# Exploring a nanobody interface with acylphosphatase

Our target is acylphosphatase: MQSKHIVVHGRVQGVFFRASAEDAAGRLGVGGWVRNREDGTVEMVVEGEDDAVEQMIAWAREGSSQAWVSGVDVTDTEPQGHRSFEQT

Our starting nanobody, numbered sequentially like the target, is: EVQLVESGGGLVQPGRSLTLSCAASGFTSSDPEEGWYRQAPGKQRELVAAIYRAIIYYADSVKGRFTISRDNAKNSIYLQMNSLRPEDTALYYCAREGTRYYDGGRIYWGQGTQVTVSS

In silico complex, binder last:
Amino acid sequence: MQSKHIVVHGRVQGVFFRASAEDAAGRLGVGGWVRNREDGTVEMVVEGEDDAVEQMIAWAREGSSQAWVSGVDVTDTEPQGHRSFEQT
Amino acid sequence: EVQLVESGGGLVQPGRSLTLSCAASGFTSSDPEEGWYRQAPGKQRELVAAIYRAIIYYADSVKGRFTISRDNAKNSIYLQMNSLRPEDTALYYCAREGTRYYDGGRIYWGQGTQVTVSS
């Protein structure tokens, strides 16, 4: 069980990144949330089983099919008990 | 009940123009990502154009020919398609992010409107 805070940079807003992230989170069984930030980045918290979280991070480096990801910042954070993955 | 209603498709000759419209109703989110996808026979559905606040995306194949716009008062988006080519032939879908997850994910789809470009 681990929890990660993730900030995705690039052309990542306006290309259905958030909806794609929710789909990926559902497939992988991770909880957390995703939102678009005012600075143009996509911010996520992802928590769950270690392998599932690592696969979600790998997904985030690719993003939605039309996203162009230039960088991903990942830091550890405390699990908050998210049981589902929500867009905020 | 959420609903997306598309219109404006048809059969046109190459080089001509069409405007697609999509009216949304029943949605409560304030800043959804919205856009147009298309699917040609035997191909995967592809994002053609999208709008989110001031951010606009176009697929490379349509840049300079297609323009997406939004009328917030009518809760509608439009796709102006100029200089149409045979390869633009596809079923065009209006798409909008909702606020809740369901079986099809969080993207809501219209029924699609056919655009056929042939001489």

Every structure and outcome here is a computed view of the interface, not a laboratory measurement.

## 1. Tryptophan in place of Glu97

Note that tryptophan in place of Glu97 is expected to weaken the complex relative to the template, our best design so far. This CDR3 glutamate touches target Phe16 and forms a salt bridge with Arg18. With tryptophan, no reliable pose emerges, probably because we lose the charge and add bulk.

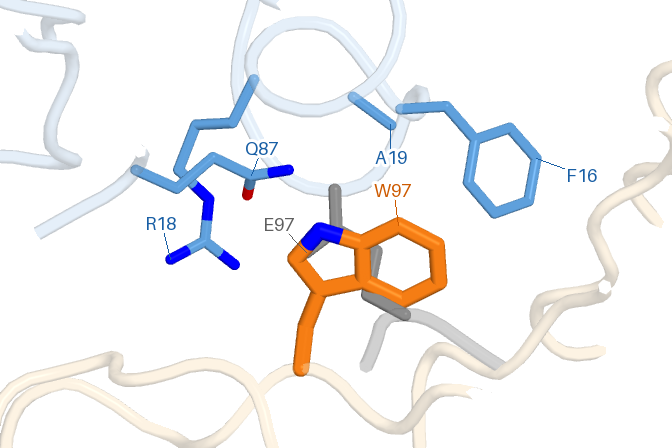
Tryptophan (orange) in place of Glu97 (gray), with target Phe16 and Arg18 (blue). Dashes in these pictures mark polar contacts in a single prediction; the text goes by what most predictions agree on, which may be fewer bonds.

## 2. Alanine in place of Arg106

Within CDR3, alanine in place of Arg106 leaves predicted affinity about the same. Arginine pairs with target Glu22 and touches Gln87, while alanine rests against Ala19 and Glu22. New contacts elsewhere, with target Arg18 and Glu86, may offset the lost salt bridge. We keep the template.

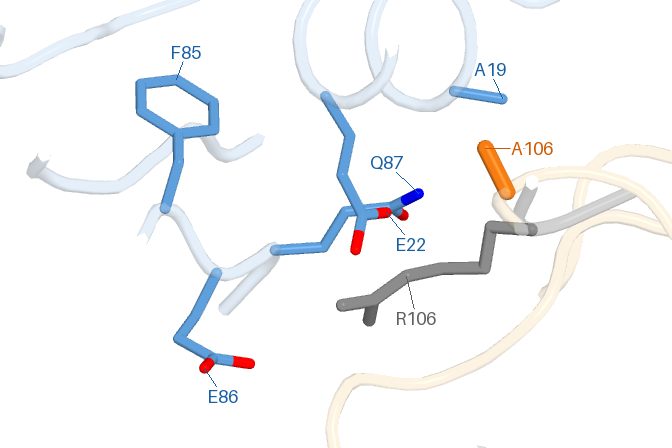
Alanine in place of Arg106, with target Ala19, Glu22 and Gln87.

## 3. Methionine in place of Glu33

Relative to the template, methionine in place of Glu33 makes the modelled interaction weaker. This CDR1 glutamate hydrogen-bonds to the target backbone at Gly14 and Phe16, bonds to Asn36 and pairs with Arg18. The candidate cannot be placed with confidence, plausibly because methionine cannot sustain that polar network.

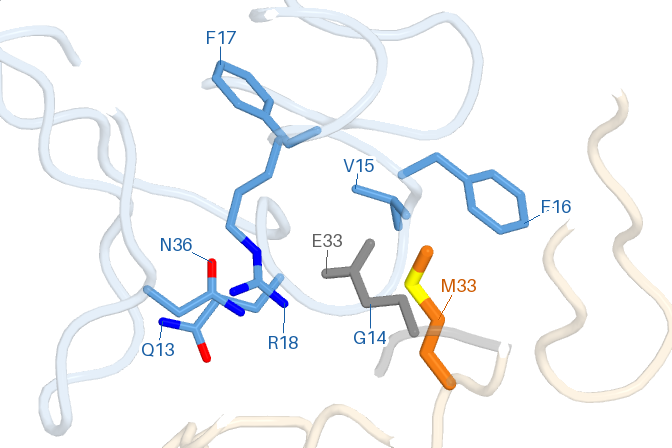
Methionine in place of Glu33, with target Gly14, Phe16, Arg18 and Asn36.

## 4. Tyrosine in place of Ile107

Tyrosine in place of Ile107 is predicted to be detrimental to binding. The CDR3 isoleucine lies against two nonpolar target residues, Phe16 and Ala19. Tyrosine leaves the pose uncertain, and its longer ring may not fit.

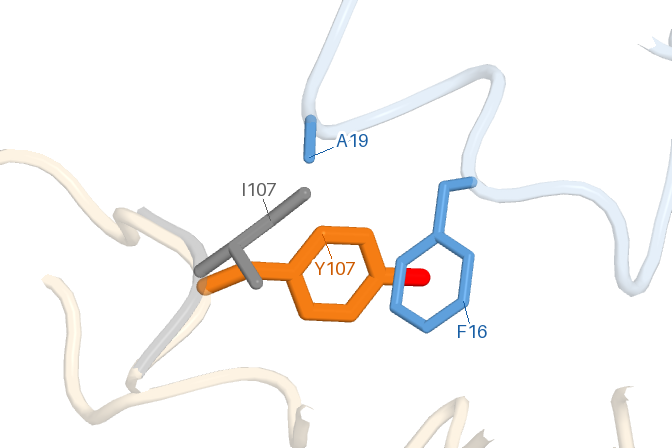
Tyrosine in place of Ile107, overlaid on the template's pose, with target Phe16 and Ala19.

## 5. Tyrosine in place of Ile55

We expect tyrosine in place of Ile55 to weaken the complex. In CDR2, isoleucine leans on target Gln13. Perhaps a ring is too large here, but without a dependable pose for the candidate, the contacts cannot tell us.

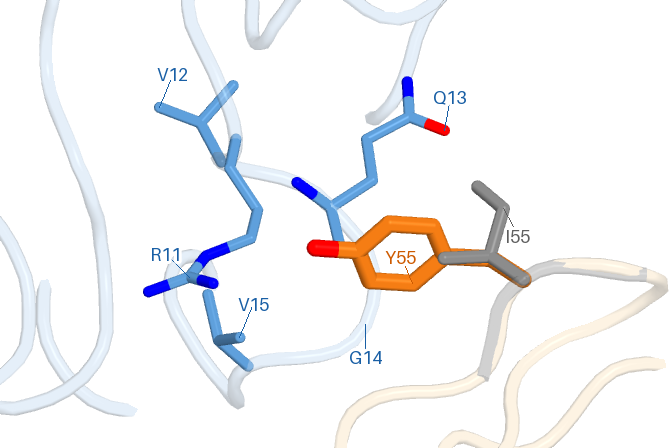
Tyrosine in place of Ile55, overlaid on the template's pose, with target Arg11 and Gln13.

## 6. Tyrosine in place of Ala50

Within CDR2, tyrosine in place of Ala50 decreases predicted affinity. Alanine only grazes target Gly14 and Phe16, which might look like room to grow. Yet tyrosine yields no convincing arrangement, suggesting that the gap cannot hold a ring.

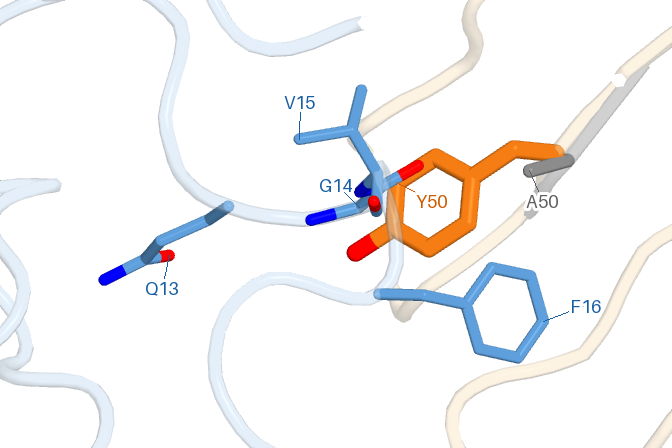
Tyrosine in place of Ala50, overlaid on the template's pose, with target Gly14 and Phe16.

## 7. Serine in place of Ile107

Compared with the template, serine in place of Ile107 makes the computed interaction weaker. The pose becomes unreliable, and a small polar side chain presumably cannot cover target Phe16 and Ala19 as isoleucine does. Together with tyrosine, this suggests that both shape and hydrophobicity matter here.

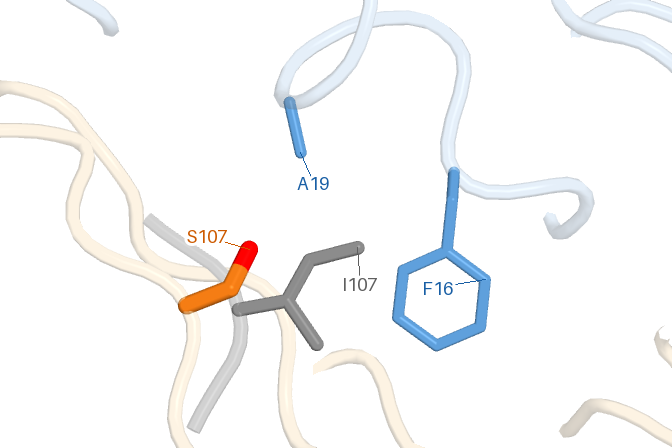
Serine in place of Ile107, overlaid on the template's pose, with target Phe16 and Ala19.

## 8. Methionine in place of Gly35

Methionine in place of Gly35 is predicted to harm binding. This CDR1 glycine just brushes target Phe16, and with methionine no clear binding mode appears. The added side chain may occupy space that the target's ring needs.

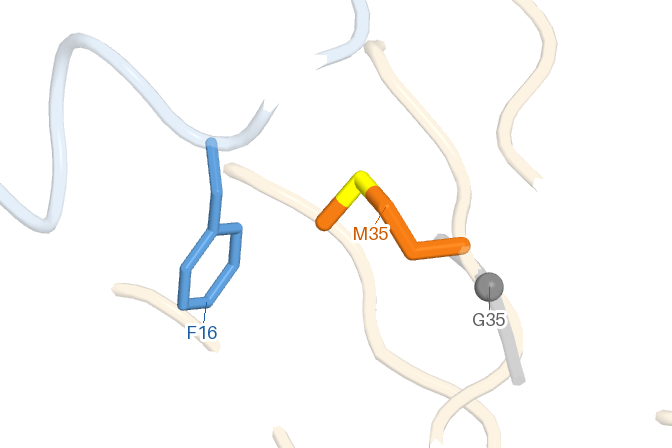
Methionine in place of Gly35, with target Phe16.

## 9. Phenylalanine in place of Tyr57

Note that phenylalanine in place of Tyr57 is expected to strengthen the complex. The CDR2 ring still meets target Arg11, Val15 and Gln66, though its hydrogen bond to Gln66 goes. Elsewhere, binder Glu97 gains packing against target Arg18, while binder Glu33 and Arg106 lose their salt bridges. These contacts do not readily explain the gain, but the hydroxyl appears dispensable. This candidate becomes our template.

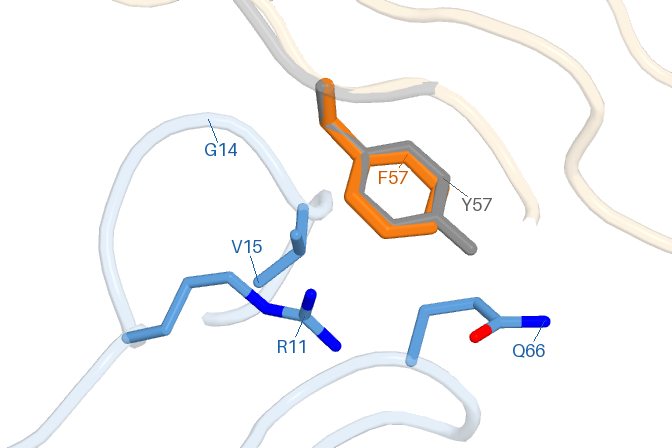
Phenylalanine in place of Tyr57, with target Arg11, Val15 and Gln66.

## 10. Serine in place of Arg106

Within CDR3, serine in place of Arg106 leaves predicted affinity essentially unaltered. In this template, arginine hardly reaches target Glu22. Serine touches target Ala19 and hydrogen-bonds to Glu22, so added contacts do not guarantee a better design. We retain arginine.

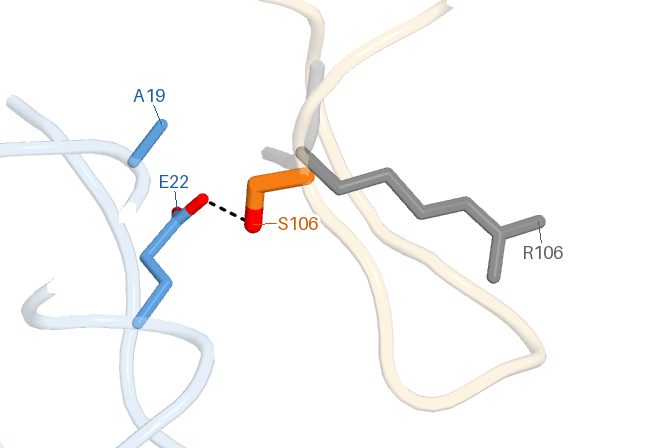
Serine in place of Arg106, with target Ala19 and Glu22.

## 11. Histidine in place of Ala50

Relative to the template, histidine in place of Ala50 makes the modelled interaction weaker. Alanine's light touch on target Gly14 and Phe16 gives way to an uncertain pose. Histidine is smaller than tyrosine, but probably still crowds this spot.

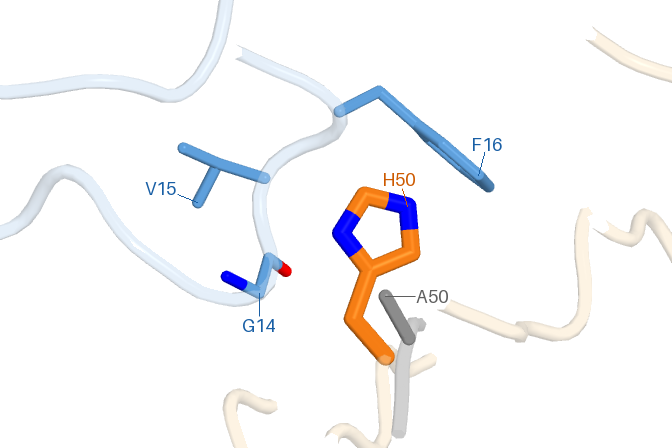
Histidine in place of Ala50, with target Gly14, Val15 and Phe16.

## 12. Tryptophan in place of Gly105

Tryptophan in place of Gly105 is predicted to be roughly neutral for binding. The CDR3 glycine skims the target, whereas tryptophan lies against target Glu22 and Gln87, with a backbone hydrogen bond to Glu22. Binder Glu33 also gains polar contacts with target Arg18 and Asn36. Bulk seems tolerated here, but the template stays.

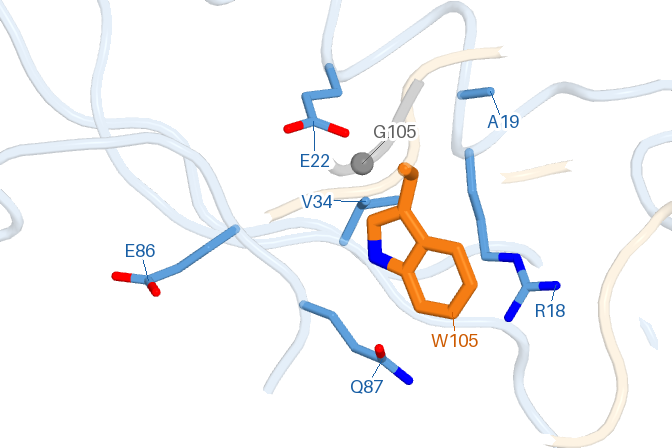
Tryptophan in place of Gly105, with target Ala19, Glu22 and Gln87.

## 13. Valine in place of Phe57

We expect valine in place of Phe57 to weaken the complex. Valine keeps contact with target Arg11 and Val15 but loses Gln66. Both aromatic residues span that whole patch, so reach probably matters.

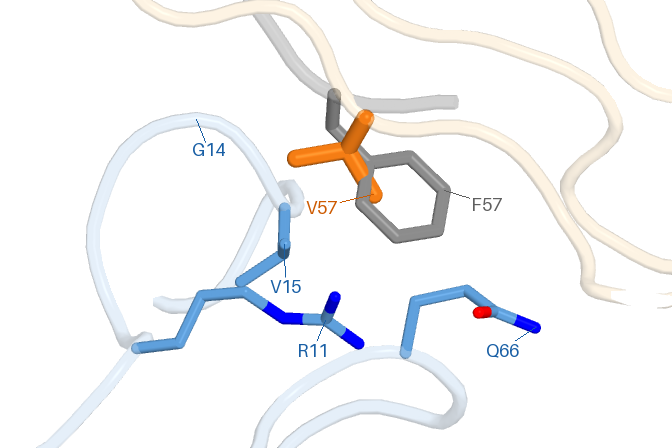
Valine in place of Phe57, with target Arg11, Val15 and Gln66.

## 14. Aspartate in place of Glu97

Within CDR3, aspartate in place of Glu97 increases predicted affinity. The shorter acid keeps the contact with target Phe16, the salt bridge to Arg18 and the hydrogen bond to Gln87, while giving up Ala19 and some packing. Meanwhile, binder Asp31 and Glu33 both gain salt bridges to target Arg18. Shortening the side chain may let these acids gather around the arginine. We carry Asp97 forward.

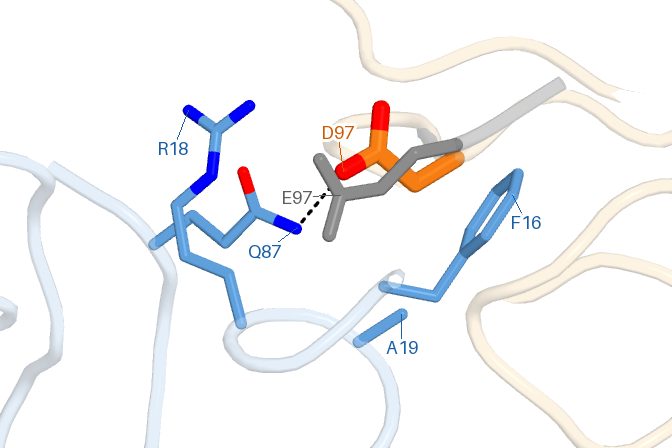
Aspartate in place of Glu97, with target Phe16, Arg18 and Gln87.

## 15. Serine in place of Arg106, alongside Asp97

Relative to this template, serine in place of Arg106 makes the computed interaction stronger. Arginine only rests on target Glu22, while serine adds contact with Ala19 and hydrogen bonds to Asp23. Recall that this change is neutral in candidate 10. The backgrounds differ only at binder position 97, so aspartate may reposition the loop toward the target helix. Ser106 joins the template.

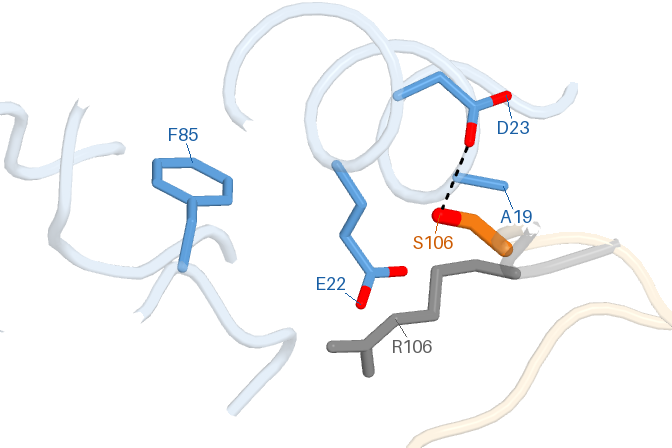
Serine in place of Arg106, with target Ala19, Glu22 and Asp23.

## 16. Phenylalanine in place of Ser29

Phenylalanine in place of Ser29 is predicted to be detrimental to binding. This CDR1 serine has no consistent target contact, whereas the ring reaches target Arg18 and Gln87. It might disturb their polar surroundings, though no lost contact accounts for the result.

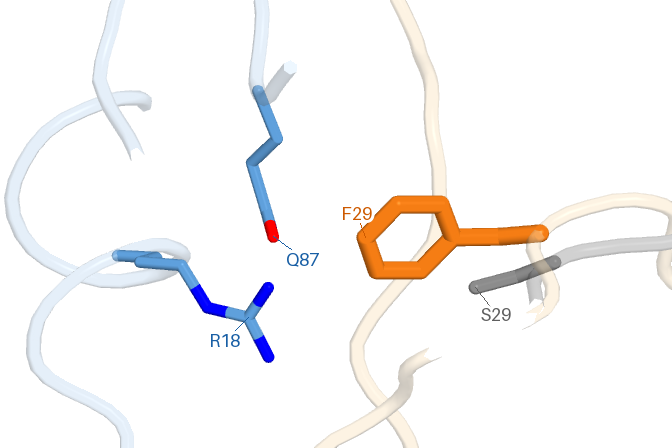
Phenylalanine in place of Ser29, with target Arg18 and Gln87.

## 17. Serine in place of Tyr52

Note that serine in place of Tyr52 is expected to weaken the complex greatly. The CDR2 tyrosine covers target Gln13, Gly14 and Asn36 and hydrogen-bonds to Asn36, while serine scarcely reaches Gly14. Binder Glu33, Arg53 and Ser106 also lose polar links to target Asn36, Glu38 and Asp23, respectively. The ring therefore seems to brace the wider interface.

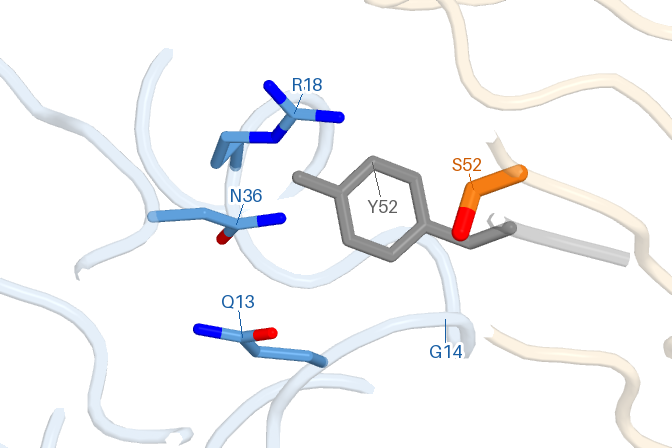
Serine in place of Tyr52, with target Gln13, Gly14 and Asn36.

## What this target wants

Our best design is candidate 15, carrying Phe57, Asp97 and Ser106: EVQLVESGGGLVQPGRSLTLSCAASGFTSSDPEEGWYRQAPGKQRELVAAIYRAIIFYADSVKGRFTISRDNAKNSIYLQMNSLRPEDTALYYCARDGTRYYDGGSIYWGQGTQVTVSS

Its predicted binding is far better than that of the starting design, with moderate confidence in the modelled interface.

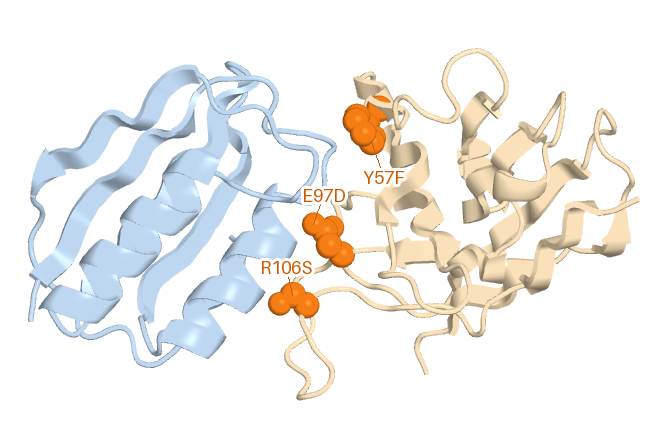
The final complex, with the target pale blue, the binder pale orange and the changed side chains as orange spheres.

So what do the predictions favor? First, they favor acids at binder positions 31, 33 and 97 around target Arg18, with the shorter aspartate at 97. Second, they favor a snug nonpolar seat for target Phe16, lined by binder Tyr37, Leu47, Ala50, Ala95 and Ile107. Third, they favor aromatic rings against the target's loops, with tyrosine at binder position 52 and phenylalanine at 57. Finally, once Asp97 is present, they favor serine at 106, facing target Asp23.

They argue against bulk at binder positions 35 and 50, the rings tried at 29, 55 and 107, large uncharged residues at 33 and 97, and small side chains at 52, 57 and 107. In these models, preserving the fit around target Phe16 and the charge around Arg18 serves us better than simply adding contacts.